Our target was metallo-beta-lactamase domain-containing protein 1, from an amniote. The site lay where a helix rich in arginine ran beside a pair of strands and some neighbouring loops.

Here is the target sequence: MSLPRPPPPPPSRPVHTAPLGLSRIPGAPYAVEVLQEGYSRALPDGSTQADGSVTLLRGPRLTLVDTGGALGAGAAAGAAGSPGGAPGDISHVVCTHGHSDHAGNLNLFPGATLLVGFDLSQGEGLYLPHGLGSGAPYPIDPGHVEVLPTPGHTAAHTSVLVRGTALGTVLVAGDLFEREGDEGAWQALSEDPARQERSRRQALALADVVIPGHGPPFRVLRVGGAPSGAGSSQGQPVGGGDTSHP

And here is the starting binder, a nanobody: QVQLVESGGGLVQPGGSLRLSCAASGFTLSNPNMAWFRQAPGKEREGVSWLLSSIGITTYVDSVKDRFTISRHNANNTVYLQMNMLKPEDTAIYYCAASDKLLWDIDEDAYDYWGQGTQVTVSS

Here is the predicted structure of the unmutated complex.
Amino acid sequence: MSLPRPPPPPPSRPVHTAPLGLSRIPGAPYAVEVLQEGYSRALPDGSTQADGSVTLLRGPRLTLVDTGGALGAGAAAGAAGSPGGAPGDISHVVCTHGHSDHAGNLNLFPGATLLVGFDLSQGEGLYLPHGLGSGAPYPIDPGHVEVLPTPGHTAAHTSVLVRGTALGTVLVAGDLFEREGDEGAWQALSEDPARQERSRRQALALADVVIPGHGPPFRVLRVGGAPSGAGSSQGQPVGGGDTSHP
Amino acid sequence: QVQLVESGGGLVQPGGSLRLSCAASGFTLSNPNMAWFRQAPGKEREGVSWLLSSIGITTYVDSVKDRFTISRHNANNTVYLQMNMLKPEDTAIYYCAASDKLLWDIDEDAYDYWGQGTQVTVSS
């Protein structure tokens, strides 16, 4: 049973976006490679066909973000079997949340450190402490790859931040963003829209590129531009903001 | 006891520069998250710049990007805001804020410690 959706908050500053048009983002020490572009489409019988994005962070701590659904294992299996992507080579698998279209192929990576939402585990059922539930990031590779708590779509939702790529800061968002231009649509899919709106606003303040859960990557464009080319030309506004005081 | 002490505000002509300082002490973390907020007359307080040590990122509100630079001198835990190419709309009370938690949040309610503020006035 969903609660009535609250009215959207007024935007506190404009944020524009544009399609990225690329599935690979070079970088050192990490590159970002979208192995599977997520999608979602309504069918005539009222059901929905969907699968989540599957993203590989290629670098010293090889990381897979989301694994797709169980019946569509191709991208995750490719990561497991490709050069540098064999199951033993993947050091971390992050499922942004525990929905079936994001966590369906965890079994392919038994040797990896696994993060599923706020569950951190290794090996034969070893669960490790972390600070995600209290808002603290989890460092996969400090200064380069961080898991951020981004609650709202689910209470224990996470996104992965990758710094220093050729296009600046990349956020592999999960369903924090369903797709570019998901305004008016994402709220119905959210367990807590007010909390997700806060998470979305925070993400857009940090990221130059967003890889959403069910669509292609998009750029975050900022008024005033970046001197080094982070961000690019003006795109569509993305709303939301909070200006509470101490 | 946590303390934040701002300095460096004043009156400046459009196009000029100022450097604000915020001396921070009493934190349990050696490298707390730090931020600058500002409140213009008749407006709500807004974030300006953040040094999010917990994730290694500095960021800025769009209106000051490329004009303002946040930095930290680690030895004395002092945070600076270098403000260049100042405009009349930058006129505000500037507040230093800090969080002693490993958070990545940019909203002001994530910041538990606040200075008293310093006035910046940009006028011809």
């Amino acid at each position: 049973m969903s609660l009535p959706r609250p009215p959207p908050p007024p935007p506190s500053r404009p944020v524009h976006t544009a399609p990225l048009g690329l599935s690979r983002i070079p970088g050192a020490p990490y590159a970002v490679e979208v192995l599977q572009e997520g999608y979602s489409r309504a069918l005539p019988d009222g059901s929905t066909q969907a699968d989540g994005s599957v993203t590989l962070l290629r670098g010293p701590r090889l990381t897979l973000v989301d694994t797709g659904g169980a019946l569509g294992a191709g991208a995750a299996a490719g990561a497991a079997g490709s050069p540098g992507g064999a199951p033993g080579d993947i050091s971390h698998v992050v499922c942004t949340h525990g929905h079936s279209d994001h966590a369906g192929n965890l079994n392919l990576f038994p040797g990896a450190t696994l993060l599923v939402g706020f569950d951190l585990s290794q090996g034969e059922g070893l669960y490790l402490p972390h600070g995600l539930g209290s808002g603290a990031p989890y460092p996969i590779d400090p200064g380069h790859v961080e898991v951020l708590p981004t609650p709202g779509h689910t209470a224990a939702h996470t996104s992965v931040l990758v710094r220093g790529t050729a296009l600046g800061t990349v956020l592999v968002a999960g369903d924090l963003f369903e797709r570019e231009g998901d305004e008016g649509a994402w709220q119905a899919l959210s367990e807590d829209p007010a909390r997700q709106e806060r998470s979305r606003r925070q993400a857009l303040a940090l990221a130059d590129v967003v890889i959403p859960g069910h669509g292609p990557p998009f750029r975050v464009l900022r008024v005033g531009g970046a001197p080094s080319g982070a961000g690019s030309s003006q795109g569509q506004p993305v709303g939301g903001g909070d200006t509470s005081h101490p | 006891q946590v303390q934040l002490v701002e300095s460096g505000g004043g009156l400046v002509q459009p196009g000029g520069s100022l450097r604000l300082s915020c001396a921070a002490s009493g934190f349990t973390l050696s490298n707390p998250n730090m931020a600058w907020f500002r409140q213009a007359p008749g407006k709500e307080r807004e974030g300006v710049s953040w040094l999010l040590s917990s994730i290694g990122i500095t960021t800025y509100v769009d209106s000051v990007k490329d004009r303002f630079t946040i930095s930290r001198h680690n030895a004395n835990n002092t945070v600076y805001l270098q403000m260049n190419m100042l405009k009349p709309e930058d006129t505000a009370i500037y507040y230093c804020a800090a969080s002693d938690k490993l958070l990545w949040d940019i909203d002001e309610d994530a910041y538990d410690y606040w200075g008293q503020g310093t006035q910046v006035t940009v006028s011809s």

Residues were numbered sequentially along each chain, without an antibody scheme. Every structure and outcome was computed, with no assay behind it. Each step made its swaps in the best binder so far, which I'll call the baseline.

We began with G56S/L102P. The binder's Gly56, in CDR2, hydrogen-bonded through its backbone to target Arg163, while Leu102, in CDR3, grazed the target's Gly135–Pro137 loop. Under these swaps, predicted affinity rose sharply, and this became the baseline. Both positions kept their contacts, but the binder shifted, bringing its Ile55 against target Glu146 and Ile57 against target Leu206. Serine and proline restrict the backbone more than the residues they replaced, so stiffer loops may have helped, though neither swap could be credited alone.

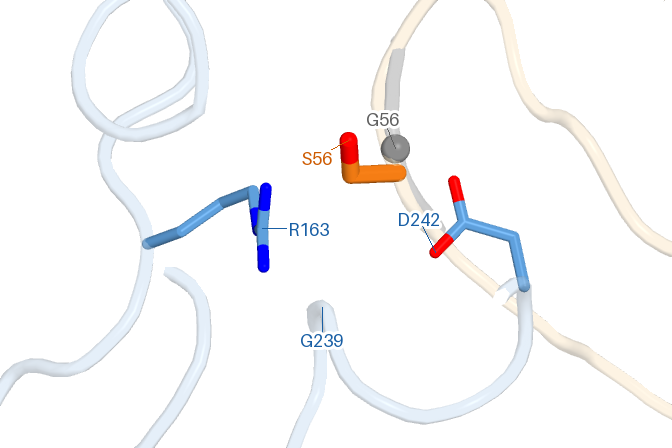
G56S near target Arg163, Gly239 and Asp242, with the old side chain in gray, the new in orange and the target's residues in blue. Here and below, any dashes link polar atoms that lie close in one sampled model; only those that persist from model to model count as bonds in the text.

Next came S53L/S56G, both in CDR2. Ser53 had no steady partner, and Ser56 made that backbone bond to target Arg163. With this pair, the modelled binder held the target far less firmly. The bond survived and Leu53 found no partner, so the contacts explained little. Restoring a flexible glycine, or crowding the loop with leucine, may have been costly.

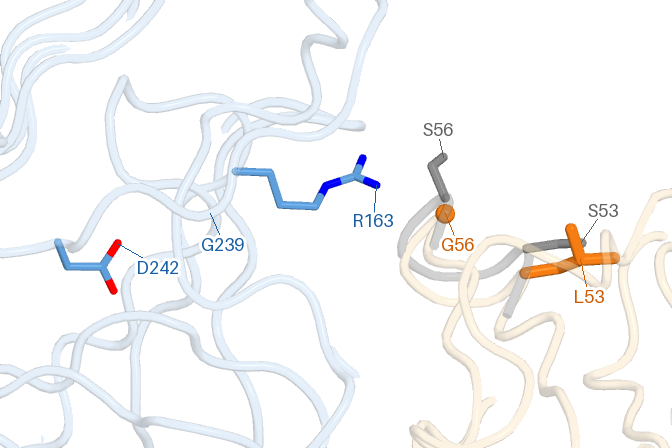
S53L/S56G near target Arg163, Gly239 and Asp242.

L103F/W104F changed CDR3. Leu103 rested on target Gly135. Trp104 nestled among the target's Pro137, Leu148, Pro149, Thr150, Gln202, Ala203 and Leu206, and hydrogen-bonded to the Pro149 backbone. I'd call this a heavy loser for predicted binding. No reliable pose emerged. Phenylalanine is smaller than tryptophan and lacks its ring NH, so I suspected the loss of an anchor, although Phe103 could have contributed.

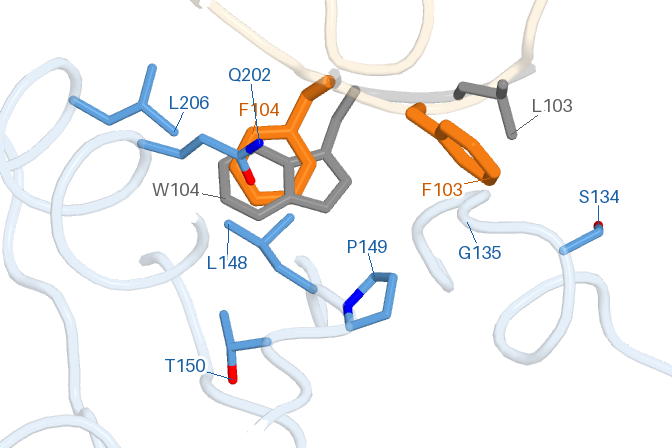
L103F/W104F among target Gly135, Leu148, Pro149, Gln202 and Leu206.

In T58V/D109N, CDR2's Thr58 had only brushed target Gln236 and Val238, whereas CDR3's Asp109 formed a salt bridge with target Arg198. Against the baseline, the pair lowered predicted affinity. Neither new residue made steady contact, and the binder's Asp105 and Asp107 also lost their bridges to Arg198. Removing one charge may have loosened the whole acidic cluster.

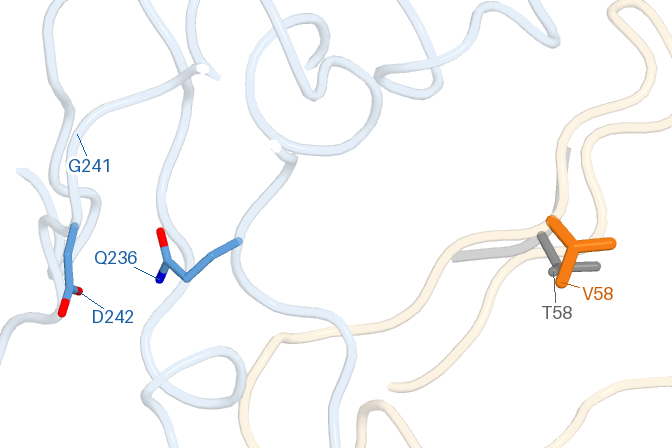
T58V near target Gln236, Gly241 and Asp242.

Then we had L51G/I55R in CDR2. Leu51 made no lasting contact, while Ile55 lay against target Pro137 and Glu146, its backbone bonded to target Arg163. These swaps likely made a much looser binder, by the prediction. It could not be placed with confidence. Arginine may have been repelled by Arg163, or glycine may have removed support for the loop.

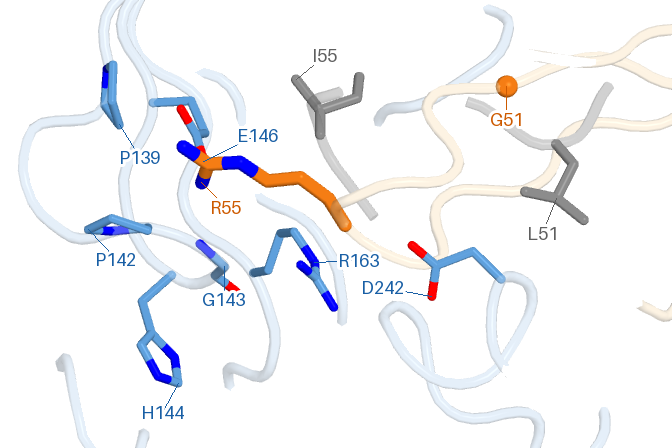
L51G/I55R, laid onto the earlier design's pose, near target Pro139, Glu146 and Arg163.

S53K/L103E put charges at Ser53, which had no steady partner, and Leu103, which touched target Gly135. This pair greatly weakened computed binding. Glu103 still touched Gly135, and Lys53 engaged nothing. In the shifted pose, the binder's Asp62 gained a salt bridge to target Arg222, but Ile55 left target Glu146. Both larger residues tried at 53 had fared badly, hinting at limited room, though neither was tested alone.

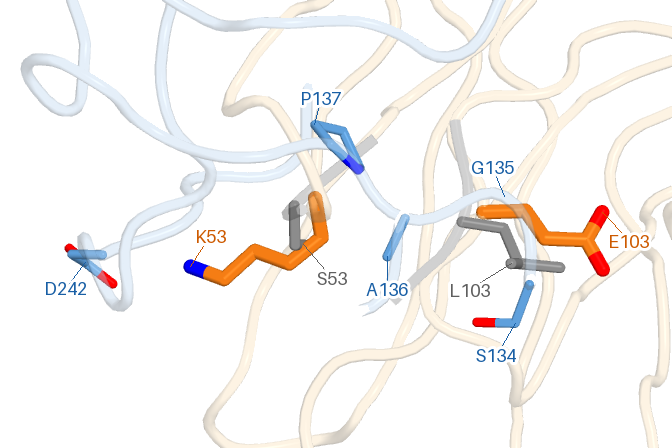
L103E/S53K near target Ser134, Gly135, Ala136 and Pro137.

The next step was I57M/D107E. CDR2's Ile57 leaned on target Arg163 and Leu206, and CDR3's Asp107 bridged to target Arg198 and Arg201. Under these swaps, predicted affinity went up, and both were carried forward. Met57 kept the same neighbours, while Glu107 retained the Arg201 bridge and lay against Arg198 without bridging it. The longer, more flexible side chains may have fitted better, but the contacts showed no obvious gain.

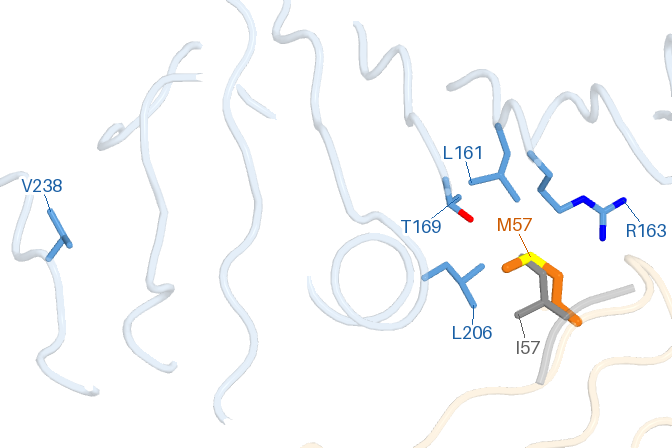
I57M near target Leu161, Arg163 and Leu206.

T58I/L103T replaced Thr58, then without a steady contact, and Leu103, still on target Gly135. With these, the modelled binder held the target about as firmly, and the baseline stayed. Ile58 found no partner and Thr103 kept the Gly135 contact, suggesting that 103 did not need a large hydrophobic side chain.

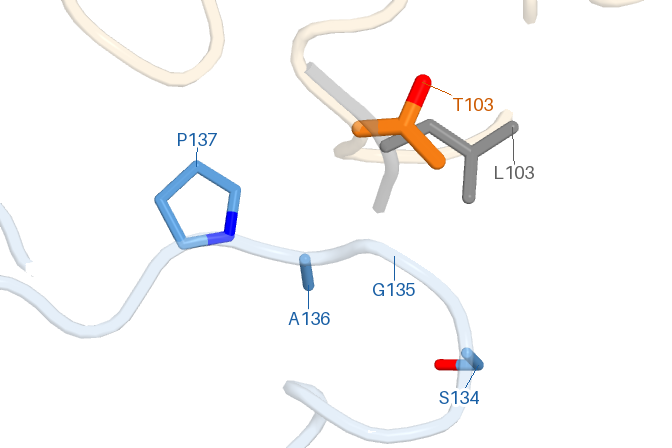
L103T beside the target's Ser134–Pro137 stretch.

I55L/L103D revisited Ile55, which touched target Pro137, Glu146 and Arg163, along with Leu103 on target Gly135. I'd call this a winner for predicted binding, and it became the baseline. Leu55 kept those partners and also reached target Leu148, while Asp103 stayed on Gly135. Elsewhere, the binder's Ser54 met target Pro137, Met57 met target Leu161, and Trp104 added a backbone bond to target Gln202. Leucine branches farther from the backbone than isoleucine, which may have let CDR2 settle more snugly, though Asp103 could have shared the credit.

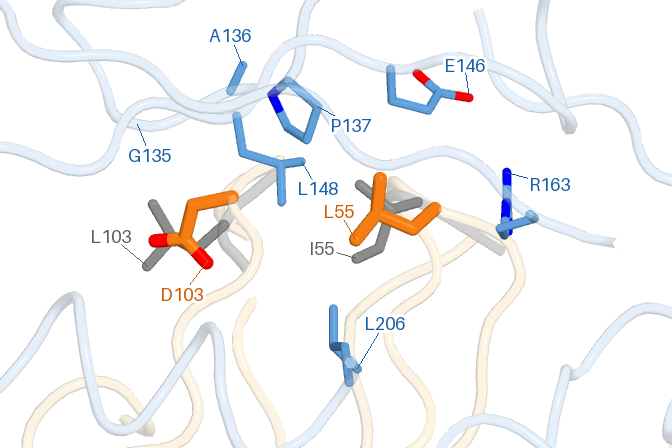
I55L/L103D, with the old binder laid onto the new pose, near target Gly135, Pro137, Glu146, Leu148 and Arg163.

L52F/L55V followed in CDR2. Leu52 just skimmed target Leu206, and Leu55 lay across target Pro137, Glu146 and Leu148. Measured against the baseline's prediction, the pair lowered expected affinity steeply. Phe52 made fuller contact with Leu206, but Val55 no longer reached Leu148. Valine was probably too short, or the aromatic ring pushed the loop out of place.

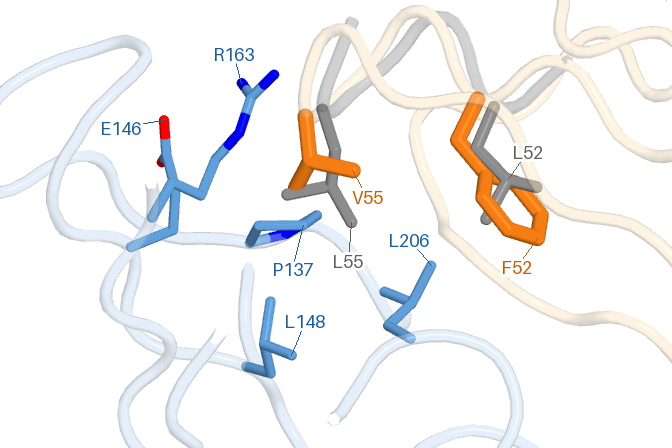
L55V/L52F near target Pro137, Glu146, Leu148, Arg163 and Leu206.

For T59S/D109Y, recall that Asp109 bridged to target Arg198. CDR2's Thr59 hydrogen-bonded to the backbone of target Ala205 and sat against that residue and Leu206. The prediction was that these swaps made a looser binder. Ser59 kept the bond but lost the packing, as one might expect without threonine's methyl group. Tyr109 hydrogen-bonded to Arg198 without supplying a charge, and the binder's Asp105 lost its bridge too. Either loss could have mattered.

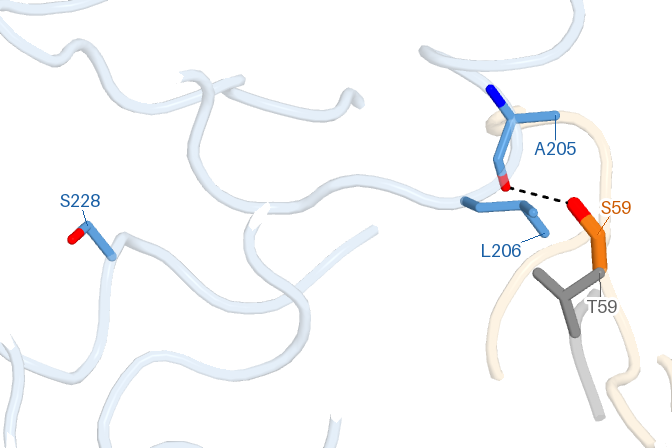
T59S near target Ala205, Leu206 and Ser228.

S30A/S56A removed hydroxyls from Ser30, in CDR1 and without a target partner, and Ser56, whose backbone now bonded to that of target Ser233. The pair left computed binding essentially as it was, so the baseline stood. Ala30 touched nothing steadily, and Ala56 lost the bond and merely grazed target Arg163. Apparently neither the hydroxyl at 56 nor that bond was essential.

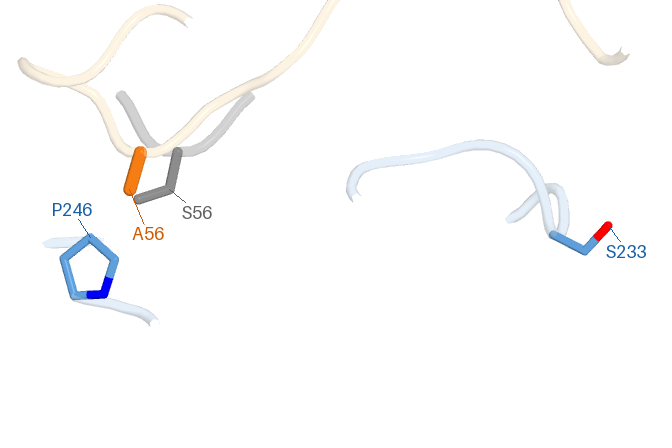
S56A near target Ser233 and Pro246.

M57A/D105I took out Met57, which spanned target Leu161, Arg163 and Leu206, and CDR3's Asp105, which bridged to target Arg198. Under these swaps, predicted affinity fell. Ala57 scarcely reached Arg163, and Ile105 rested on target Gln202 instead. That new contact probably could not repay the lost packing and charge pairing.

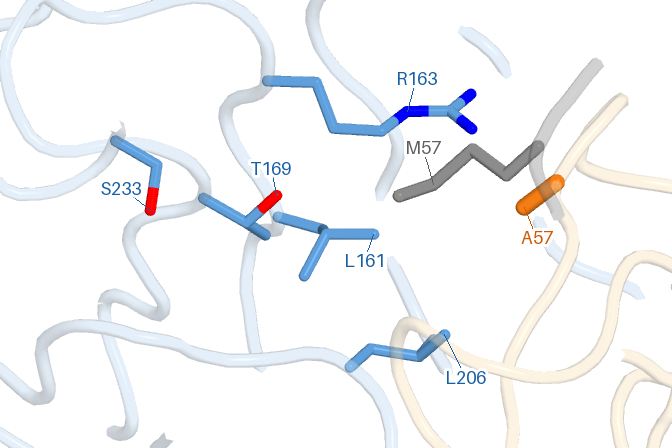
M57A near target Leu161, Arg163 and Leu206.

L52W/D109R changed Leu52, at the edge of target Leu206, and Asp109, paired with target Arg198. With these, the binder was predicted to hold the target much less firmly. There was no trustworthy pose to inspect. Arg109 would have faced a like charge, and tryptophan may have been too bulky at 52.

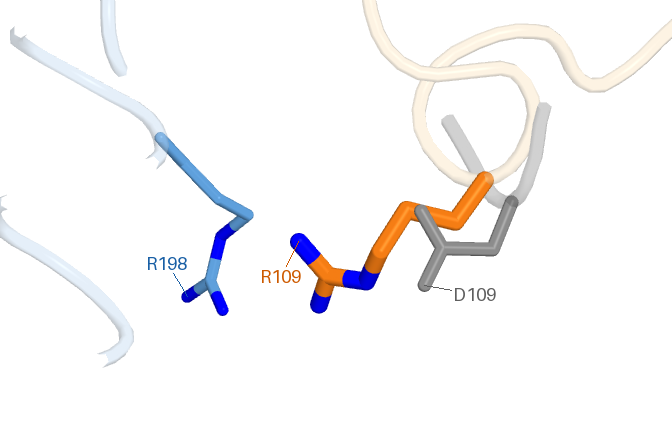
D109R with target Arg198.

S30N/D105G paired the noncontacting Ser30 with Asp105, another partner of target Arg198. I'd call it a loser for predicted binding. Asn30 made no steady contact, and Gly105 only brushed target Gln202. The missing salt bridge was the likeliest cause, perhaps with added loop flexibility.

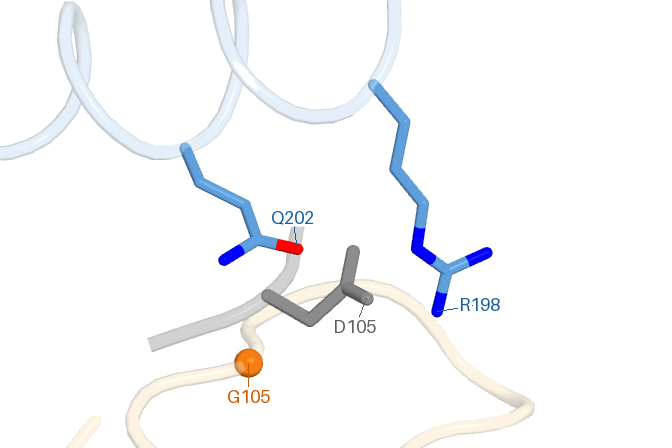
D105G near target Arg198 and Gln202.

In T58P/D105E, Asp105 again started out bridged to target Arg198. Thr58, in this baseline, hydrogen-bonded to the backbone of target Gly231 and touched target Ser233. The swaps cut predicted affinity far below the baseline. Glu105 preserved the bridge, but Pro58 lost its contacts, and the binder's Leu55 came away from target Glu146, Leu148 and Arg163. Proline has no backbone NH and may have distorted CDR2, though the longer acid could also have shifted the binder.

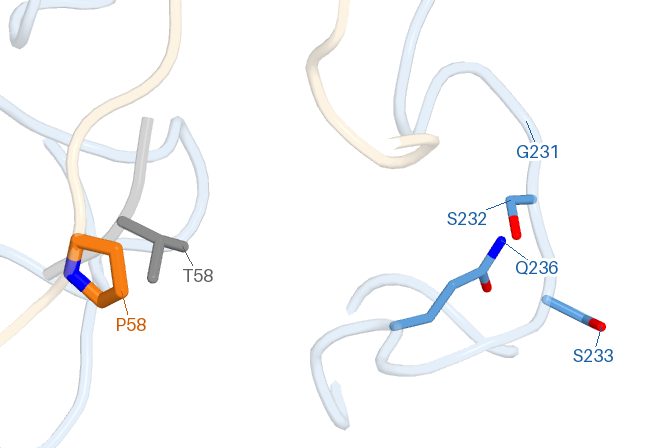
T58P near target Gly231, Ser232, Ser233 and Gln236.

S30Y/D109T replaced Ser30, still without a partner, and Asp109, bridged to target Arg198. The pair made for a far looser predicted binder. No dependable pose was found. Tyrosine's bulk may have mattered, but every design that gave up the charge at 109 had fared worse.

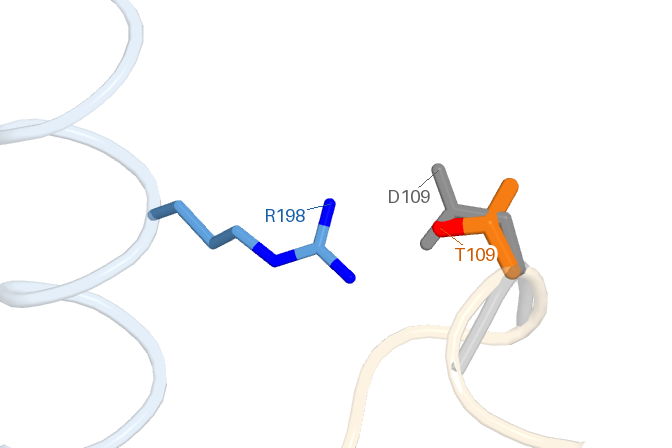
D109T, laid onto the earlier design's pose, with target Arg198.

The best design overall therefore carried I55L/G56S/I57M/L102P/L103D/D107E. It was predicted to bind far better than the start, with a confidently modelled interface.

Its sequence was: QVQLVESGGGLVQPGGSLRLSCAASGFTLSNPNMAWFRQAPGKEREGVSWLLSSLSMTTYVDSVKDRFTISRHNANNTVYLQMNMLKPEDTAIYYCAASDKPDWDIEEDAYDYWGQGTQVTVSS

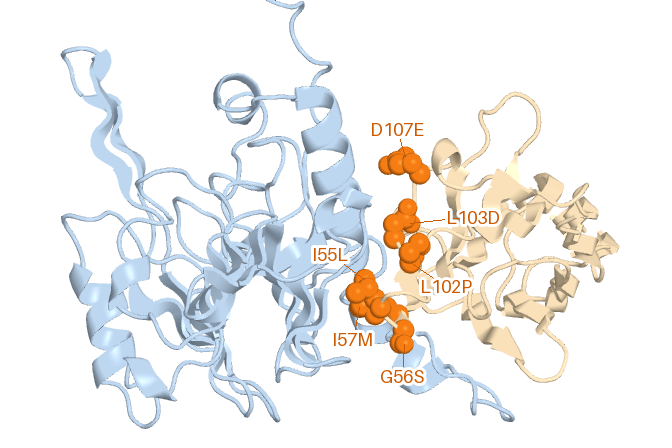
The whole final complex, with the target in pale blue, the binder in pale orange and the side chains changed from the start as orange spheres.

So what did this target want? Bearing in mind that swaps always came in pairs, the predictions favored tryptophan at binder position 104, in the pocket around target Leu148, Pro149 and Leu206. Beside it, they favored leucine at 55 reaching target Leu148, methionine at 57 across target Leu161, Arg163 and Leu206, and threonine at 59 against target Ala205. They also favored an acidic CDR3, with aspartates at 105 and 109 facing target Arg198 and glutamate at 107 facing target Arg201. Proline at 102 and serine or alanine at 56 suited the best designs, and 103 accepted leucine, threonine or aspartate.

The predictions argued against losing charge at 105 or 109, shrinking 55, 57 or 104, and placing arginine next to the target's own. They also disfavored extra bulk at 52 or 53, glycine at 51 and proline at 58, any of which might have upset the shape of CDR2.